The target is the arsenic resistance operon repressor from Bacillota.

Target sequence: MRKIEIYEPAGCASGFCDPAIEKDLLRMEHLVQDLRERGVSISRYNIIDDGPAFLANEAVKTALVEDGVEALPFIVVEGKLESKGEYPTDLEFAKWAGLPWSDLANYANIEKRANALAVEGTESGCGKCG

Starting nanobody, numbered sequentially along its chain: EVQLVESGGGLVKPGGSLRLSCAASGFTFSTWGMAWFRQAPGKEREFVSKISSGGSTYYADSVKGRFTISRDNAKNSLYLQMNSLRAEDTAVYYCARWAGYSPSGGGIWGQGTLVTVSS

This is the structural model for those sequences.
């Protein structure tokens, strides 16, 4: 299984939570617990509390300089930055972690139900509609 | 420099199909979510569809089942297949890089491509 590192914005770490971010952070808490129970090496770093970690990874440091804090979260898989600007789905994380096909089926079913609900929420609660 | 260039718009009859393309350059395309928005005359720009860097897709209710978003990371390209087109789909369609939690709306946008659905 591959190592996953999640570099996160201030979000709830500063004591303030945007409701759109809060929903994703609650989902991430459960997902990270589930992946760790399956033996996935997964780390979470917050820009407020874990600044040295952001500076220690060259890809993360470069992305911060080039794209700014507004491009967080960053998802790093085996040292390679794979995603910016959003919290990926549970299925996307399970695929990056290298879980067996049987485990991916469970996440795929969860994603289908979540996407049905998120389509409704995306139209009404799009975090970036311009 | 960061650029998004849309193409594939045109005039089409109701019930017809079009495929829009967006060529991206100047950034690492594969790491970003990408989206399509549209703006009809006299209306605010509205969300059409989004695809995450990992391939998950999202659609506005008004286009769900008719439109399909896709990406080709090797070609730095985003696509929108539009089927069963209706007059209300007439708009300028914009390709956008998704910047999720920024309240400023400071995402990167293309110039747009016009889609006209008319008899």

The structures and binding effects here are a prediction model's presumably sensible guesses, and none has been measured.

The first variant makes two swaps in the binder, W32Y and W98V, and is predicted to diminish binding relative to the starting design, our baseline. In CDR1, W32 rests against the target's D67, A71 and K84, while W98 in CDR3 only grazes the target. With both tryptophans replaced by smaller residues, the binder cannot be placed reliably. Lost packing at position 32 is a plausible cause, but the two swaps are not separated here.

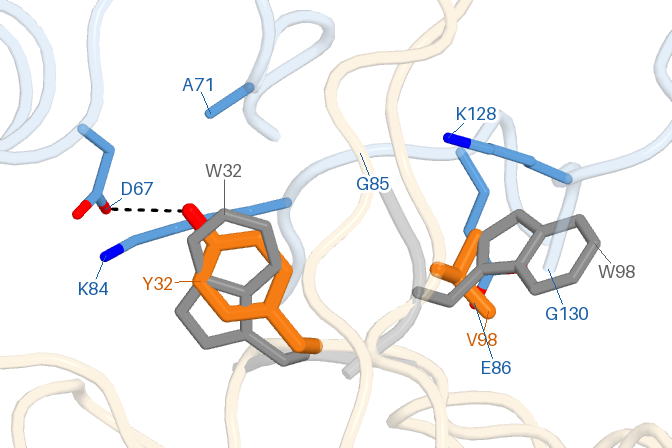
W32Y and W98V near target D67, A71, K84 and E86, with old side chains gray, new ones orange and target residues blue. Each close-up shows one of several predicted models, with close polar atoms joined by dashes; the text counts only contacts that most of the models share.

W98Y alone leaves predicted binding about the same. The tryptophan brushes target G85, E86 and C126, whereas the tyrosine settles against E86 as the binder shifts. Another aromatic ring seems acceptable here, but the baseline keeps W98.

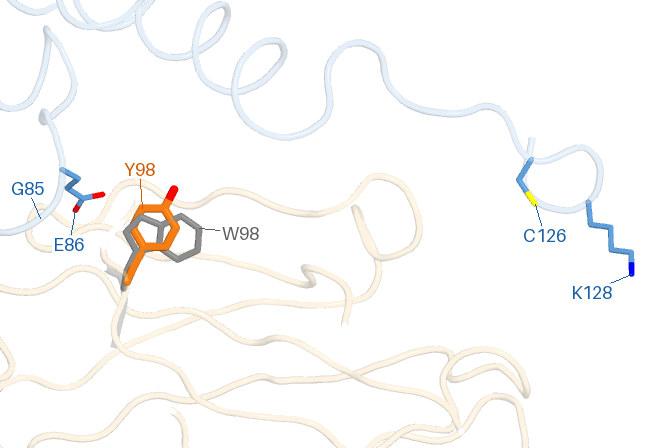
W98Y beside target G85, E86, C126 and K128.

Pairing W32Y with W98S is predicted to diminish binding sharply. Again the large ring lying against target D67, A71 and K84 is replaced, and no dependable complex emerges. This variant differs from the first only at position 98, suggesting that, alongside Y32, a small polar serine serves less well than valine.

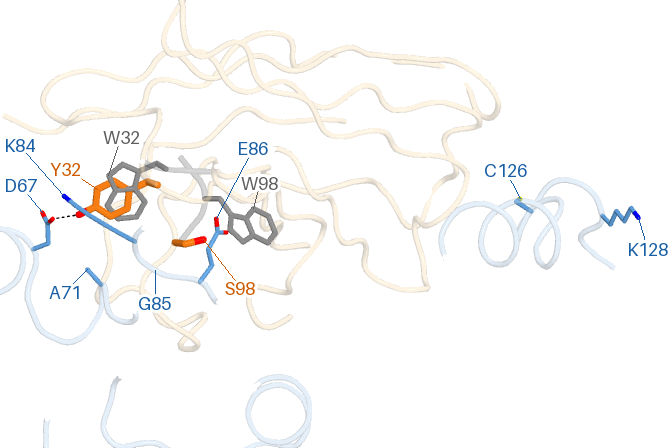
W32Y and W98S with target D67, A71, K84 and E86.

Together, Y59F and A99V are predicted to boost binding. Binder position 59, in CDR2, skims target V119 with or without its hydroxyl. In CDR3, A99 lightly touches target G85, and the larger valine also just reaches E70 and G130. Meanwhile, binder S53 loses a backbone hydrogen bond to target E86. These contacts do not explain the gain, and neither swap can take sole credit. Both enter the baseline.

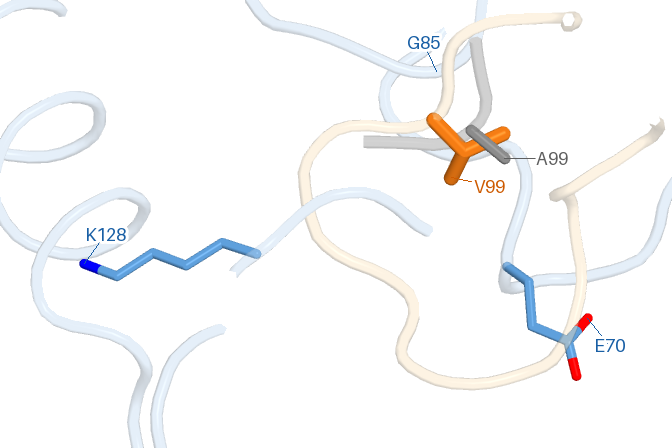
A99V near target E70, G85 and K128.

A large drop in predicted binding follows S56K. The binder's serine, in CDR2, hydrogen-bonds to target E92 and E111, while the lysine variant finds no convincing placement. A positive charge might look attractive beside glutamates, but lysine is probably too long for a spot where a short hydroxyl already reaches them.

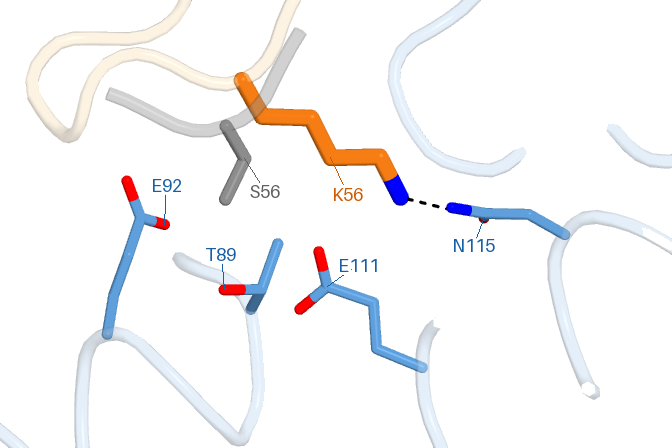
S56K among target T89, E92, E111 and N115.

Combining G55I and Y58R makes little difference to predicted binding. Where glycine hardly meets target E92, isoleucine lies against L91, E92 and K95 and makes a backbone hydrogen bond to E92. At binder position 58, packing against target N115 gives way to a salt bridge with E120. Binder S53 gains a hydrogen bond to the backbone of target E82, but binder G54 and S56 lose theirs to E92. The gains and losses may cancel, and neither swap is kept.

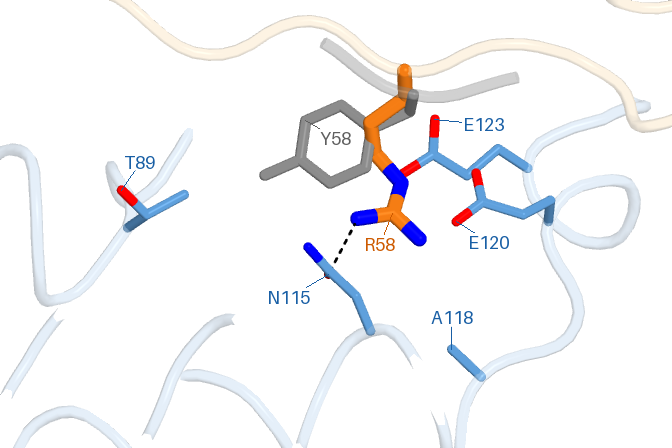
Y58R with target N115, A118, E120 and E123.

The variant carrying W32H and S102Y is predicted to diminish binding greatly. Histidine offers much less surface than tryptophan to target D67, A71 and K84, and tyrosine adds bulk where binder S102 only brushes target G130. The resulting complex is too uncertain to read. Either swap could be responsible, although replacing W32 is a feature shared with earlier setbacks.

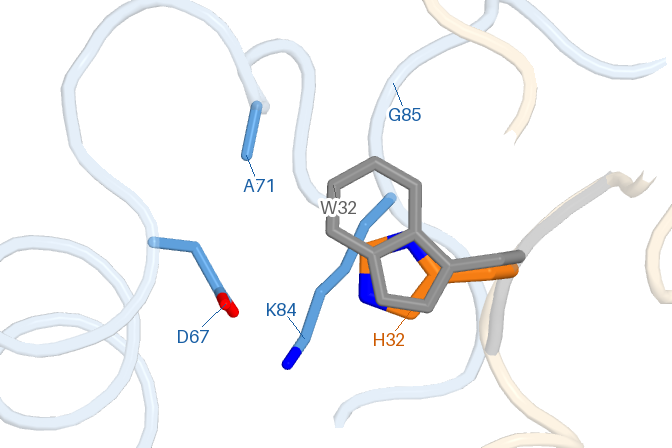
W32H beside target D67, A71, K84 and G85.

G33K, in CDR1, is predicted to diminish binding severely. The binder's glycine makes only glancing contact with target E86, and with lysine there is no trustworthy arrangement of the two proteins. There may be too little room for so long a side chain, even one of complementary charge.

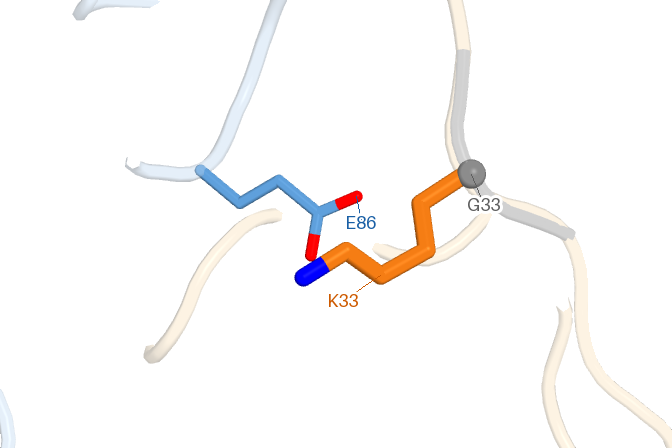
G33K laid onto the baseline's pose, next to target E86.

With G54R, predicted binding falls steeply. Binder G54 hydrogen-bonds through its backbone to target E92, and the arginine variant cannot be positioned with confidence. Glycine permits tight turns and close approaches, so arginine may distort CDR2 or crowd the target.

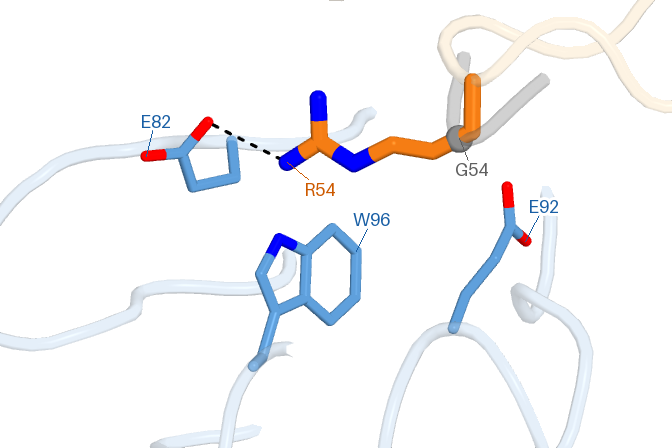
G54R near target E82, E92 and W96.

Next door, G55S has essentially no effect on predicted binding and is not retained. Serine, like glycine, just grazes target E92. Together with the earlier variant containing isoleucine, this suggests that binder position 55 has room for a side chain.

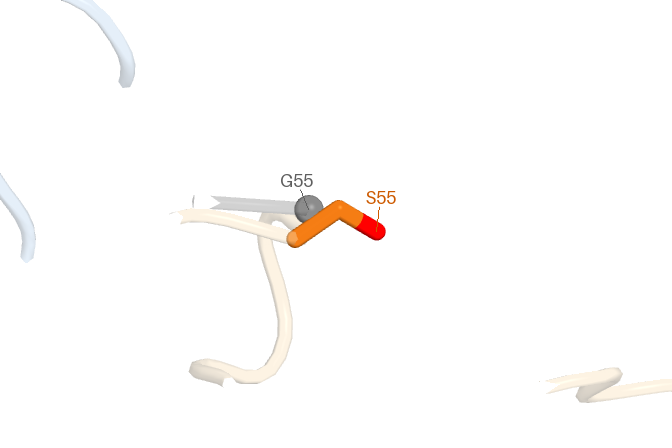
G55S, with no target residue close enough to be drawn.

G54R combined with Y58S is predicted to diminish binding markedly. The swaps alter the glycine that bonds to target E92 and remove the ring resting on target N115, leaving no credible bound arrangement. Because G54R alone causes a large loss, this says little about Y58S.

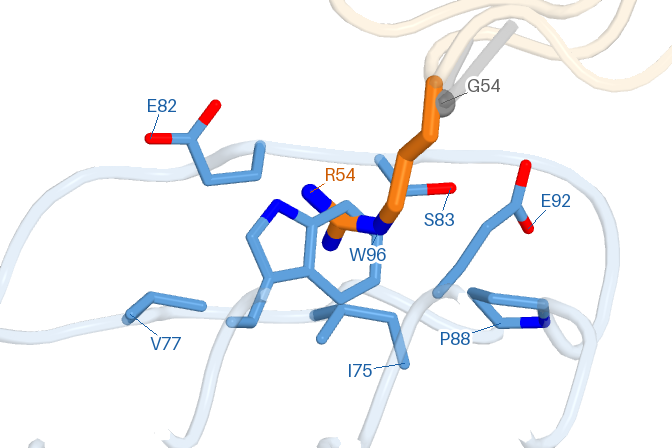
G54R laid onto the baseline's pose, among target E82, S83, P88, E92 and W96.

In CDR3, Y101L is predicted to diminish binding. The tyrosine nestles among target A20, I21, D24, P73, E86 and Y87, and hydrogen-bonds to D24. Leucine keeps the largely hydrophobic contacts with I21, P73 and Y87 but gives up the rest. This site appears to reward tyrosine's combination of a broad ring and a polar tip.

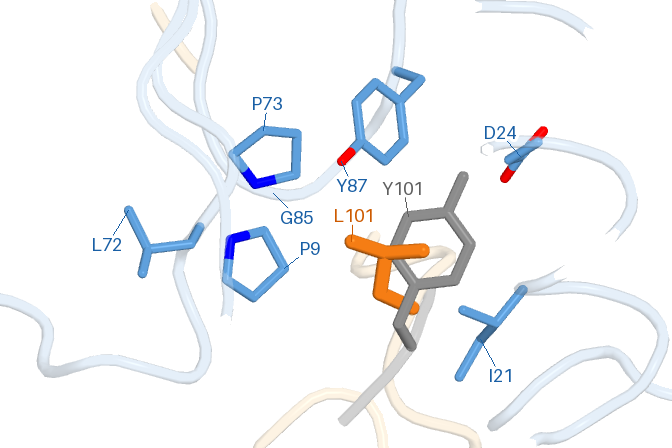
Y101L among target I21, D24, P73 and Y87.

Back in CDR2, S56H lowers predicted binding. Histidine preserves a hydrogen bond to target E111 and leans against T89 and E111, but lacks the serine's bond to E92. The added packing apparently does not repay that loss.

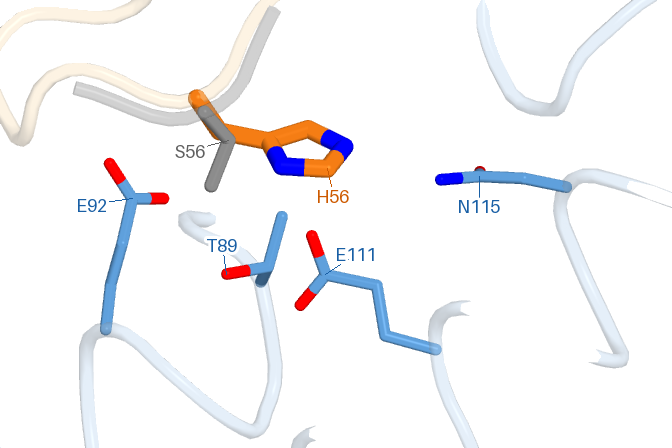
S56H with target T89, E92, E111 and N115.

S56F is also predicted to diminish binding. Phenylalanine lies against target L91 and E92, but its ring cannot replace the hydrogen bonds to E92 and E111. Lysine, histidine and phenylalanine differ in chemistry, yet all are larger than serine and all fare worse, pointing to a need for a small hydrogen-bonding residue.

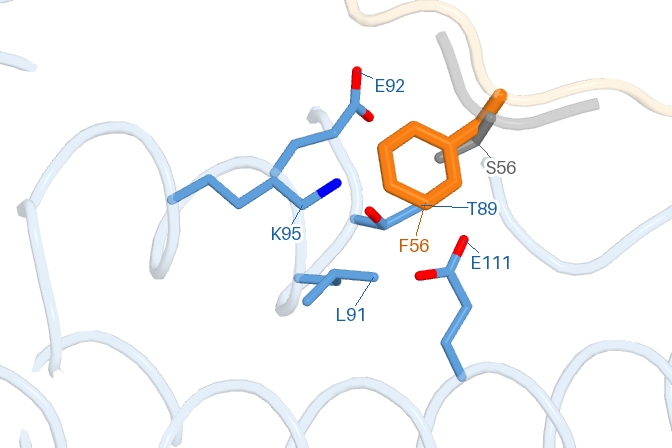
S56F beside target L91, E92, K95 and E111.

G33N leaves predicted binding roughly unchanged. Asparagine turns the glycine's faint contact with target E86 into a hydrogen bond, and seems short enough to fit where lysine does not. A new hydrogen bond need not help, since both partners must give up bonds to water. The baseline keeps its glycine.

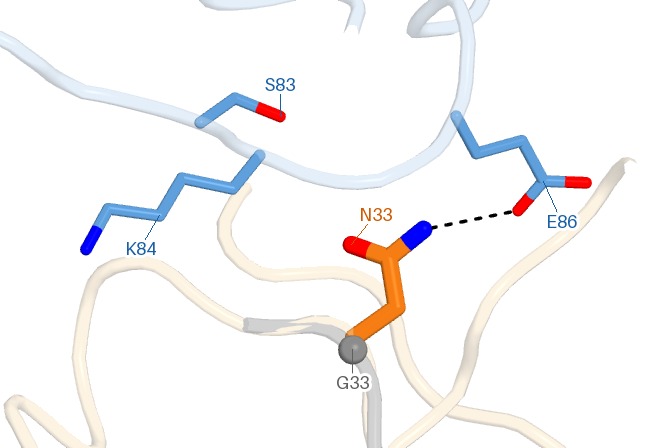
G33N near target S83, K84 and E86.

G100R, in CDR3, is predicted to boost binding greatly. The backbone-to-backbone hydrogen bond with target G85 survives, and the arginine now lies against target E86, a contact that binder Y101 gives up. The binder also shifts, bringing its Y58 against target A118 and its W98 against target T122. A positive side chain plausibly suits this acidic neighborhood, but R100 shows no salt bridge, and the benefit may come partly from the repositioning. R100 joins the baseline.

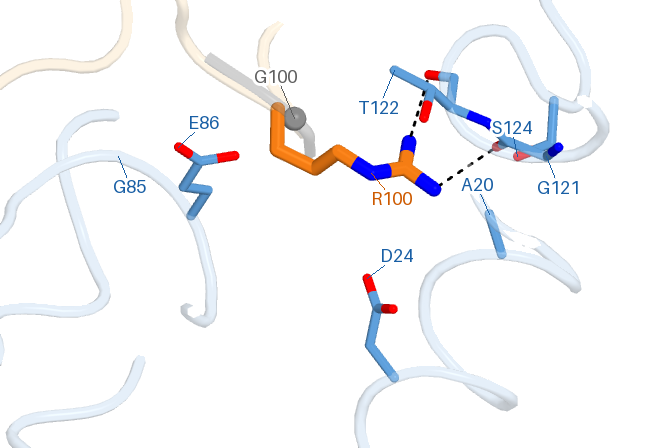
G100R with target D24, G85, E86 and T122.

Against this new baseline, R100Y is predicted to diminish binding. Tyrosine retains the backbone bond to target G85, meets I21, D24 and Y87, hydrogen-bonds to D24 and adds a backbone bond to K128. The binder shifts again, so that its F47 meets target C129 and its S53 bonds to target E86. However, binder T31 loses its packing against target L81 and K84, and binder S56 loses its bond to target E111. The new contacts seem not to compensate for losing arginine and disturbing the other loops, and R100 stays.

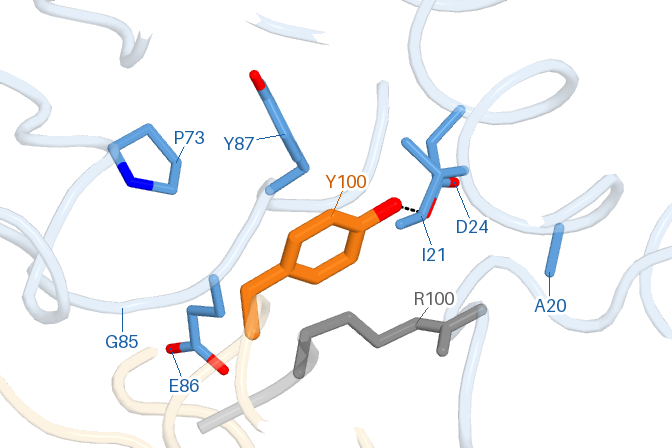
R100Y among target I21, D24, G85, E86 and Y87.

The best design overall carries Y59F, A99V and G100R. It is predicted to bind far better than the starting nanobody, with moderate confidence in the modelled interface.

Final sequence: EVQLVESGGGLVKPGGSLRLSCAASGFTFSTWGMAWFRQAPGKEREFVSKISSGGSTYFADSVKGRFTISRDNAKNSLYLQMNSLRAEDTAVYYCARWVRYSPSGGGIWGQGTLVTVSS

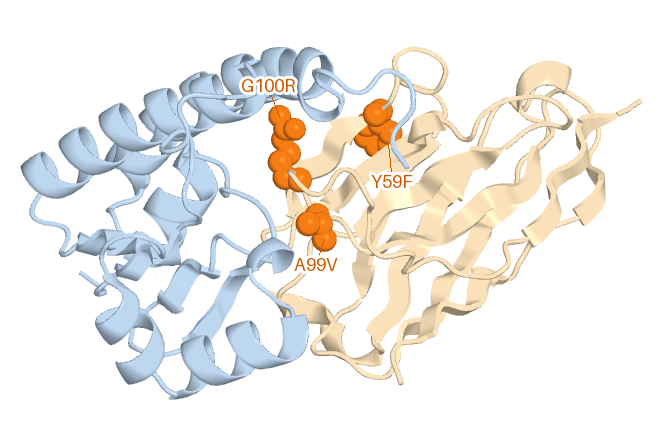
The whole final complex, with the target pale blue, the binder pale orange and side chains that differ from the start as orange spheres.

Against this target, the predictions favor a binder that engages the stretch from L81 to E92 and the nearby helices with all three CDRs. In CDR1, T31 pairs its backbone with that of target K84, and W32 spreads a large ring over target D67, A71 and K84, though W32 is only ever replaced alongside another swap. In CDR2, the small residues S52, G54 and S56 hydrogen-bond to target E92, with S56 also reaching E111. Around them, binder S53 bonds to target S83, binder K50 forms a salt bridge with target E86, and binder Y58 lies along target N115, A118 and V119. In CDR3, the predictions favor arginine at 100, against target G85 and E86, and tyrosine at 101, with its ring on target I21 and Y87 and a hydrogen bond to D24. Position 98 appears to accept tryptophan or tyrosine.

The predictions argue against bulk at binder position 56, leucine at 101, and long basic side chains at 33, 54 or 56. Although the target's surface here is acidic, added positive charge seems to pay only where it fits without disrupting the close hydrogen bonds already in place.